# Side-chain swaps in an antibody Fv against a YCII-related protein

A tryptophan on a helix, with a second tryptophan and a tyrosine one turn away, marked the chosen site on the YCII-related domain-containing protein from Corallococcus.

Target sequence: MSTDGTYLAVFLSNKMSPRWRAWYAMSDDERRAKDEEGFSALRAWDEKHRDVIVYEGGPLGKTKRTSPDGVADVVNELTVFVVVRAPSHEAAAKLFENHPHFTIFPCDAVDVMPLLSGLPKA

Starting antibody Fv: VH: EVQLVESGGGLVQPGGSLRLSCAASGFRLKYYEIHWVRQAPGKGLEWVASILAGARLISYADSVKGRFTISADTSKNTAYLQMNSLRAEDTAVYYCARDDLTFLFMPNQPVELLYWGQGTLVTVSS VL: DIQMTQSPSSLSASVGDRVTITCRASQSFIDDVAWYQQKPGKAPKLLIYSNEFLKSGVPSRFSGSRSGTDFTLTISSLQPEDFATYYCQQDSDKITFGQGTKVEIK

The predicted pose of the binder on its target:
Amino acid sequence: MSTDGTYLAVFLSNKMSPRWRAWYAMSDDERRAKDEEGFSALRAWDEKHRDVIVYEGGPLGKTKRTSPDGVADVVNELTVFVVVRAPSHEAAAKLFENHPHFTIFPCDAVDVMPLLSGLPKA
Amino acid sequence: EVQLVESGGGLVQPGGSLRLSCAASGFRLKYYEIHWVRQAPGKGLEWVASILAGARLISYADSVKGRFTISADTSKNTAYLQMNSLRAEDTAVYYCARDDLTFLFMPNQPVELLYWGQGTLVTVSS
Amino acid sequence: DIQMTQSPSSLSASVGDRVTITCRASQSFIDDVAWYQQKPGKAPKLLIYSNEFLKSGVPSRFSGSRSGTDFTLTISSLQPEDFATYYCQQDSDKITFGQGTKVEIK
């Protein structure tokens, strides 16, 4: 009960979203100002939450999907991840309220999921 | 204001080498993907290479892999394309270009090249 | 790599004409296409992103669409400033461009 859990947070976005379209509708000067504001805010967010960040994670590059049909190049919505510690699943999710990815950059959502134990013992 | 300025083009013999520079201003280069795109005289656009310096992520077109090396010096806010073993078919105007997002946001999505430099001409000729 | 086959390679049209340019992808699961305009002696300029959306400042006479692996750029009423070469571009793994379409104004 007093032991914090570990949670994976994965930010979700794609260039088809309404928020992304609003980003492209800005002027170049407006986007540049947003970039500078956003980088500062992201650094501040990371510094404020340093004590609960278990693994910094980072941006996710291009996707290869392995399936029974082999390896293919695909596009998905998984953009950035971080691993955090929190006293509950709800508390973990609340860490990301008003995150700079939503307030400044055109990110759509973040999924926060507990990291469960490894393979069960026989 | 975002600007990209290429330099280092010129005339070179087959088998020779050149180093191109892309000086960036108005943004911090280490946070953005920088691309080299070339255009042979009277021909279309061909992507050459990309670098995301902050993530040490580098990619090359098959036509240049093993001969060209992309790099960046973030303290000088400049990307480089080292071109070795040059061939006549490498003759082109070389552009550097940047997408409109930082790698911190959406490097997993298809790139659109929003900002372009003016280009620098490389001529490979005997 | 995904190949983009662009057609026609060139065309001549009068001011006011409707012009259509097509790109076809070599694979059925290519994601989105961008369109670029390039005027002589200049760097390319982004016109359309995500198949159909206009970059800020691009006139509304430009439009884009997709049907399966076929991507289309349309200029509804050609203007003198529209003479240029147009390129489509994909990026599912590595960037590839179509061969280009030169639009000449009579």

Residues are numbered sequentially along each chain, not by an antibody convention. In the starting design, CDR-H3 lay against target Trp20, Tyr24, Phe39 and Pro59, while CDR-L3 reached target Lys62, Lys64 and Asp73. Each trial altered the best design so far, called the parent sequence, and was compared with it. All structures and outcomes were computed, and none was confirmed by experiment.

## Trial 1: light-chain p.Phe53Tyr

Light-chain p.Phe53Tyr read as a non-event for predicted binding. Either ring at this CDR-L2 position rested against target Met16 and Arg21. The added hydroxyl formed a hydrogen bond to that arginine, while heavy-chain Phe103 lost contact with target Pro59. The parent sequence was kept.

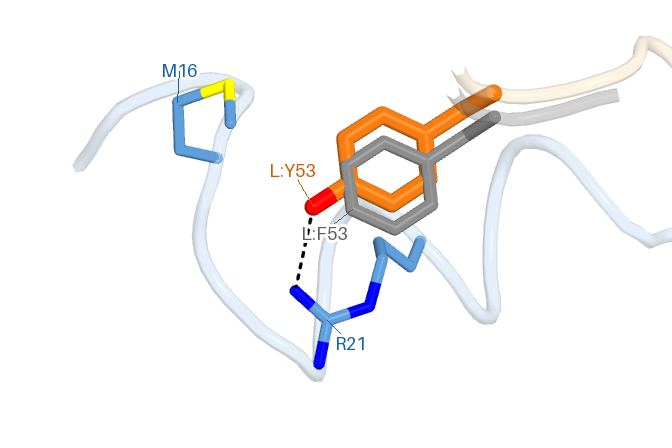
Light-chain p.Phe53Tyr, with the old side chain in gray, the new one in orange, and target Met16 and Arg21 in blue. Here and below, any dashes link polar atoms that lie close in one sampled model; only those that persist from model to model count as bonds in the text.

## Trial 2: light-chain p.Ser92Leu

With light-chain p.Ser92Leu, the variant was predicted to outperform the parent sequence. Serine in CDR-L3 had only grazed target Lys62 and Asp73, whereas leucine settled against target Asp73 and Val74. The larger nonpolar side chain probably covered surface that serine could not reach. The swap was carried forward.

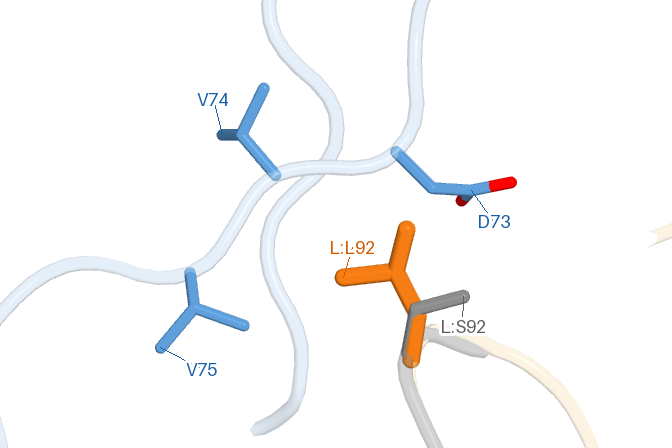
Light-chain p.Ser92Leu beside target Asp73, Val74 and Val75.

## Trial 3: light-chain p.Leu92Phe

When light-chain p.Leu92Phe was made, predicted binding went down. Phenylalanine kept the contacts with target Asp73 and Val74 and extended to Val75. Elsewhere, target Lys15 gained a salt bridge to light-chain Asp32 but lost contact with heavy-chain Gln109. The rigid ring may have fitted less well, although the contacts did not show why. Leucine stayed.

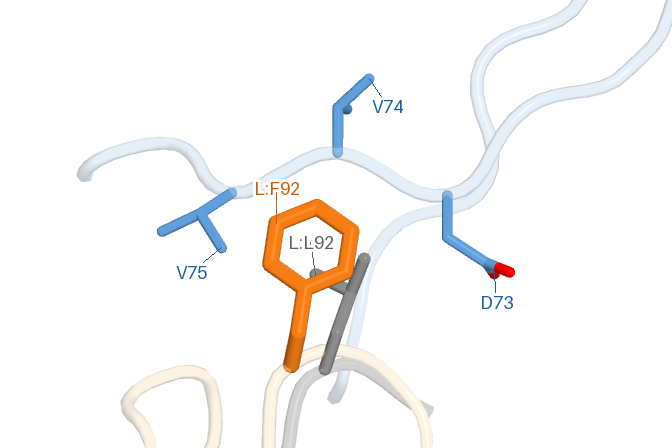
Light-chain p.Leu92Phe with target Asp73, Val74 and Val75.

## Trial 4: heavy-chain p.Leu101Gln

With heavy-chain p.Leu101Gln in place, modelled binding was plausibly the same. Glutamine leaned on target Trp20 as leucine had, suggesting that this CDR-H3 position tolerated a polar tip. Target Lys15 exchanged its bonds to heavy-chain Pro110 and Glu112 for a salt bridge to light-chain Asp31. The swap was not retained.

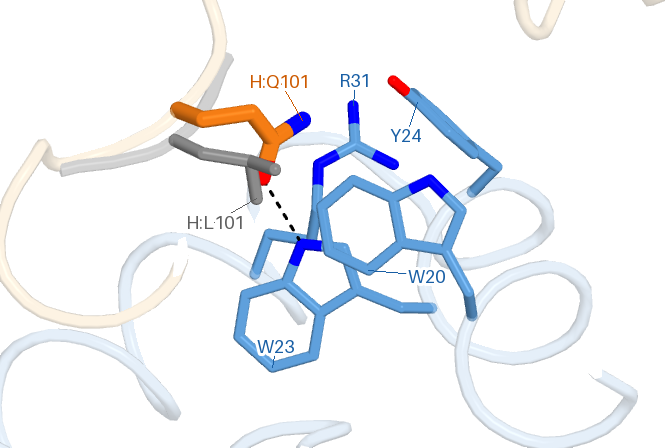
Heavy-chain p.Leu101Gln among target Trp20, Trp23, Tyr24 and Arg31.

## Trial 5: heavy-chain p.Phe105His

Heavy-chain p.Phe105His made little difference to predicted binding. The original CDR-H3 ring sat among target Trp20, Trp23, Phe105 and Pro106. Histidine kept the aromatic neighbours, lost the proline and formed a hydrogen bond to target Asp35. That bond may have offset the smaller nonpolar surface. The parent sequence stood.

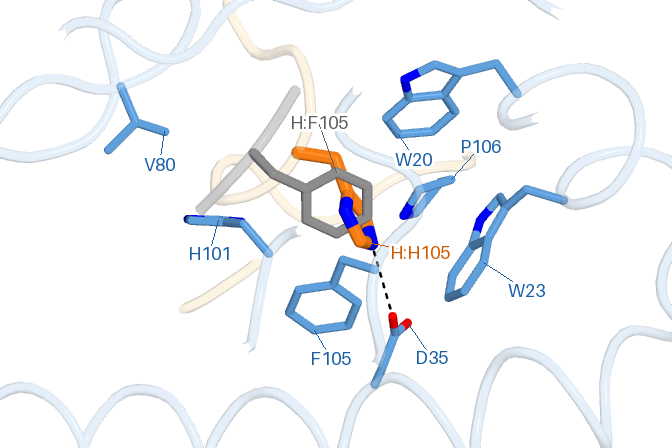
Heavy-chain p.Phe105His with target Trp20, Trp23, Asp35, Phe105 and Pro106.

## Trial 6: heavy-chain p.Tyr115Asp and light-chain p.Asp91Ser

Against heavy-chain p.Tyr115Asp combined with light-chain p.Asp91Ser, the parent sequence remained the better predicted binder. The tyrosine had rested on target Asp28, but its replacement, bearing the same charge as that residue, found no lasting partner. In the light chain, a salt bridge to target Lys62 gave way to a backbone hydrogen bond. Either loss could have mattered, and both swaps were dropped.

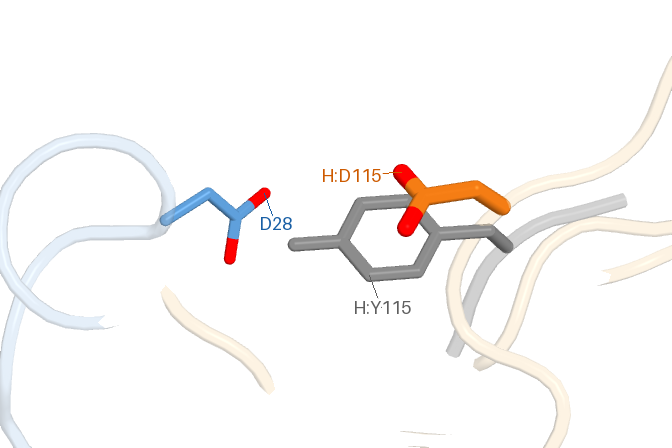
Heavy-chain p.Tyr115Asp beside target Asp28.

## Trial 7: light-chain p.Leu92Gly

When light-chain p.Leu92Gly was made, predicted binding fell sharply. Lacking a side chain, glycine gave up target Asp73 and Val74 and merely brushed Lys62; it may also have loosened the loop. Together with serine and phenylalanine, this suggested a preference for a medium-sized aliphatic group. Leucine was retained.

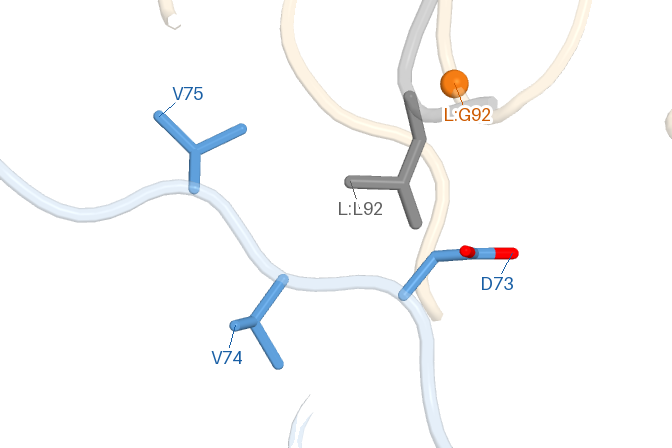
Light-chain p.Leu92Gly with target Asp73, Val74 and Val75.

## Trial 8: heavy-chain p.Arg28Phe and p.Tyr32Met

With heavy-chain p.Arg28Phe and p.Tyr32Met in place, the design was expected to bind worse. In CDR-H1, the arginine had formed a salt bridge with target Glu36, while the tyrosine had hydrogen-bonded to target Asp35 and touched Phe39. Neither replacement held a steady contact, and the antibody shifted on the target. The cost could not be divided between the swaps, and neither was kept.

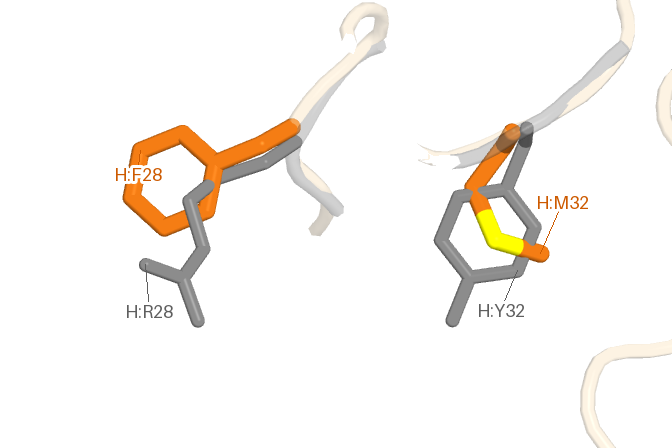
Heavy-chain p.Arg28Phe and p.Tyr32Met, with the old binder superimposed on the new pose and no target residue near enough to draw.

## Trial 9: light-chain p.Lys55Arg

Light-chain p.Lys55Arg appeared neutral for predicted binding. Both positive side chains at this CDR-L2 position paired with target Asp28, which probably explained the tolerance. Arginine avoided lysine's close approach to the like-charged target Arg31, but contacts elsewhere were both gained and lost. Lysine stayed.

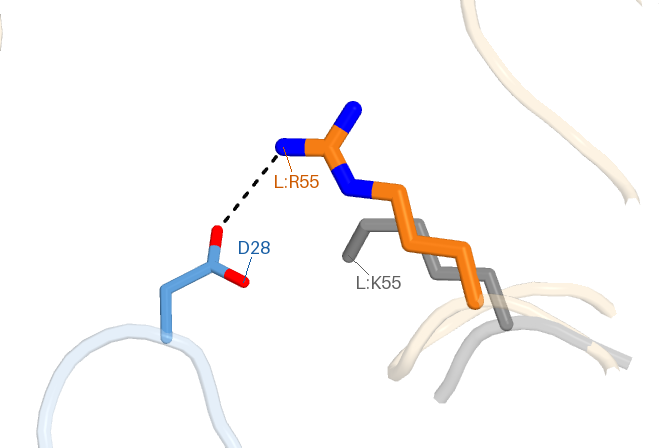
Light-chain p.Lys55Arg beside target Asp28.

## Trial 10: heavy-chain p.Asp100Leu

Once heavy-chain p.Asp100Leu went ahead, the parent sequence was surpassed in predicted binding. Aspartate in CDR-H3 had formed a salt bridge with target Arg31. Leucine gave up the charge but still lay along that arginine and also met target Tyr24, as heavy-chain Leu101 and Glu112 now did through close packing. Better burial of the tyrosine ring apparently outweighed the lost salt bridge, since such pairs often contribute little when exposed to water. The swap entered the parent sequence.

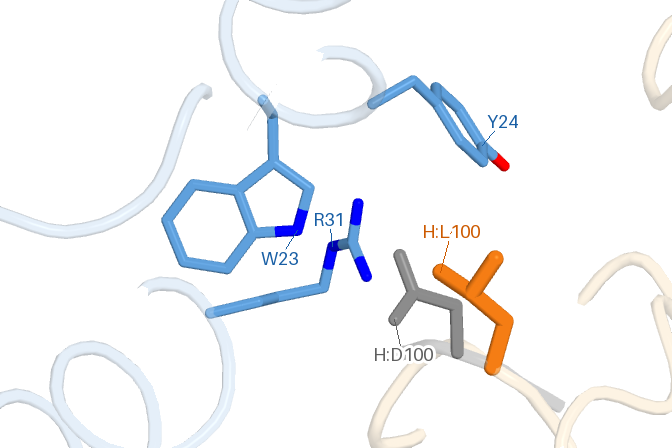
Heavy-chain p.Asp100Leu with target Trp23, Tyr24 and Arg31.

## Trial 11: heavy-chain p.Tyr32Leu and p.Phe105Leu

Making heavy-chain p.Tyr32Leu and p.Phe105Leu together lowered predicted binding. Heavy-chain Leu32 lost both the hydrogen bond to target Asp35 and the contact with Phe39. Heavy-chain Leu105 stayed among target Trp20, Trp23 and Phe105, losing only Pro106. Removal of the tyrosine seemed the likelier cause, but it was never tested alone. Both swaps were discarded.

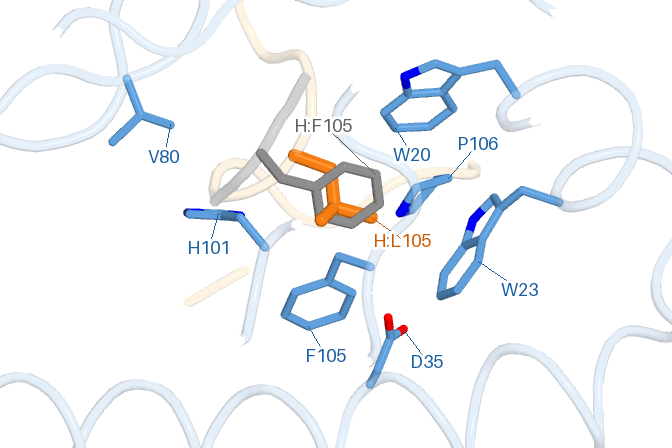
Heavy-chain p.Phe105Leu among target Trp20, Trp23, Phe105 and Pro106.

## Trial 12: light-chain p.Ser50Arg

With light-chain p.Ser50Arg in place, the design was predicted to bind about equally well. Serine in CDR-L2 had scarcely reached target Lys15. Arginine hydrogen-bonded to that lysine's backbone and lay against both it and target Tyr24. However, it brought positive charges together, and light-chain Leu92 lost target Val74, perhaps cancelling the benefit. Serine was kept.

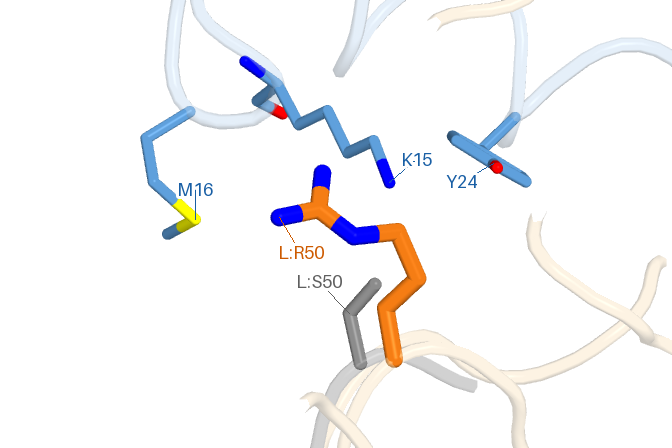
Light-chain p.Ser50Arg with target Lys15, Met16 and Tyr24.

## Trial 13: heavy-chain p.Arg28Tyr

Heavy-chain p.Arg28Tyr counted as a loss for predicted binding. Tyrosine forfeited the salt bridge to target Glu36 and made no stable contact in return. Because heavy-chain Tyr32 was left intact this time, the result suggested that the arginine was useful in itself, despite lying near the like charge of target Arg43. The parent sequence was unchanged.

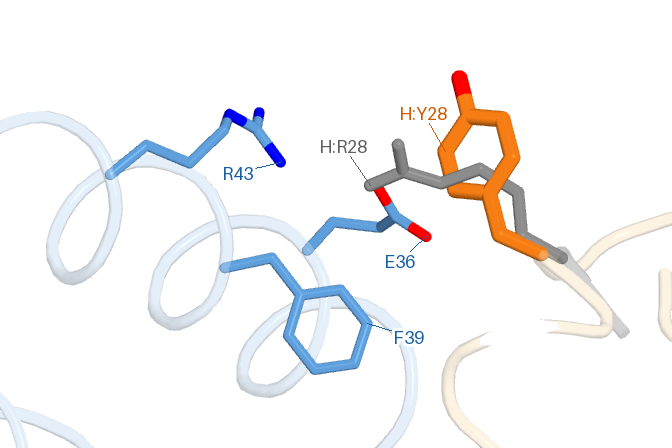
Heavy-chain p.Arg28Tyr with target Glu36, Phe39 and Arg43.

## Trial 14: heavy-chain p.Gln109Phe

With heavy-chain p.Gln109Phe, the variant roughly matched the parent sequence in computed binding. Glutamine in the parent's CDR-H3 had only skimmed target Lys62, whereas phenylalanine nestled among target Ser13, Lys15, Trp20 and Tyr24. Meanwhile heavy-chain Tyr32 lost target Phe39, and heavy-chain Phe105 lost target Trp23 and Pro106. The ring seemed to redistribute contacts without net benefit, and it was not adopted.

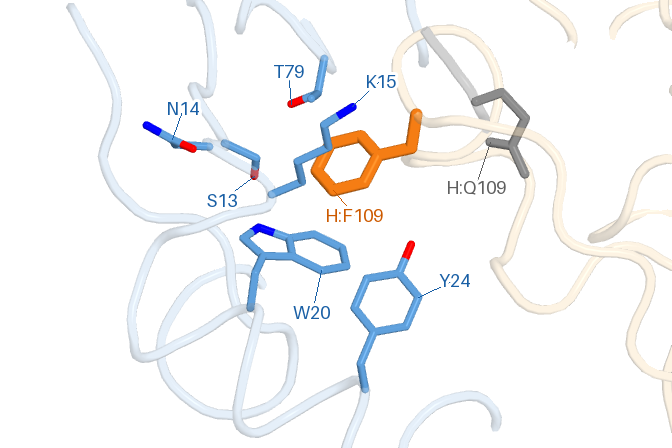
Heavy-chain p.Gln109Phe near target Ser13, Lys15, Trp20 and Tyr24, with the old binder superimposed on the new pose.

## Trial 15: heavy-chain p.Leu101Asn and p.Phe105Ile

When heavy-chain p.Leu101Asn and p.Phe105Ile were made together, predicted binding went up. Asparagine replaced leucine's nonpolar contacts with target Trp20 and Tyr24 by hydrogen bonds to target Trp23 and Tyr24, whose ring NH and hydroxyl can suit an amide. Isoleucine kept target Trp20, Trp23 and Phe105 but lost Pro106. Further along CDR-H3, heavy-chain Asn108 gained hydrogen bonds to the backbone of target Leu60 and Leu78. The loop may have seated better, though neither swap could be credited alone. Both were carried forward.

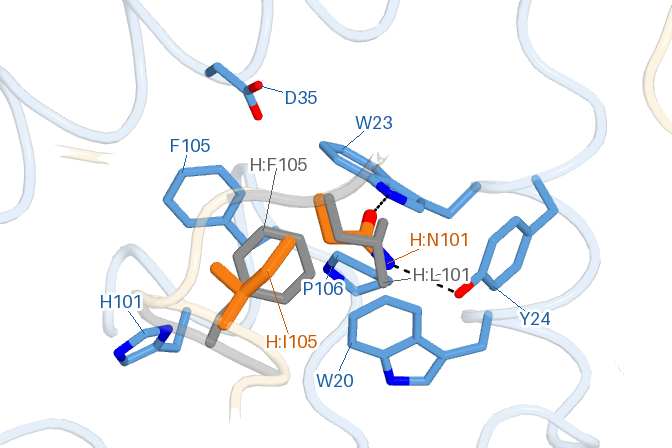
Heavy-chain p.Leu101Asn and p.Phe105Ile among target Trp20, Trp23, Tyr24 and Phe105.

## The resulting design and the target's preferences

The best design combined light-chain p.Ser92Leu with heavy-chain p.Asp100Leu, p.Leu101Asn and p.Phe105Ile. It was predicted to bind far better than the start, and its interface was modelled with confidence.

Final sequence: VH: EVQLVESGGGLVQPGGSLRLSCAASGFRLKYYEIHWVRQAPGKGLEWVASILAGARLISYADSVKGRFTISADTSKNTAYLQMNSLRAEDTAVYYCARDLNTFLIMPNQPVELLYWGQGTLVTVSS VL: DIQMTQSPSSLSASVGDRVTITCRASQSFIDDVAWYQQKPGKAPKLLIYSNEFLKSGVPSRFSGSRSGTDFTLTISSLQPEDFATYYCQQDLDKITFGQGTKVEIK

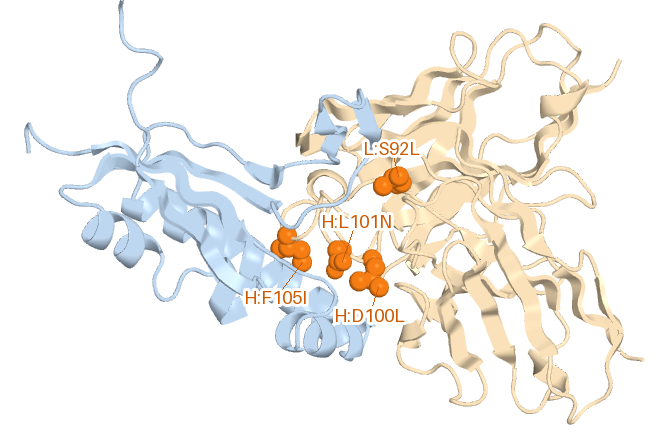
The whole final complex, with the target in pale blue, the binder in pale orange and the side chains that differ from the start as orange spheres.

CDR-H3 carried the centre of the interface. There the predictions favored leucine at heavy-chain 100, against target Tyr24 and Arg31, and a short amide at heavy-chain 101 paired with isoleucine at 105 in the target's aromatic cluster. Heavy-chain Leu104, Met106, Pro107 and Asn108 supplied further contacts but were never varied.

At the edges, the predictions favored a medium-sized aliphatic side chain at light-chain 92, beside target Asp73 and Val74, and arginine at heavy-chain 28, facing target Glu36. Evidence from paired swaps, which was less certain, supported keeping heavy-chain Tyr32 for target Asp35 and Phe39, along with heavy-chain Tyr115 and the negative charge of light-chain Asp91.

The predictions disfavored glycine or phenylalanine at light-chain 92 and an aromatic ring at heavy-chain 28. They gave no clear reward for extra contacts at light-chain 50 and 53 or heavy-chain 109, where each local gain came with a loss elsewhere in the interface.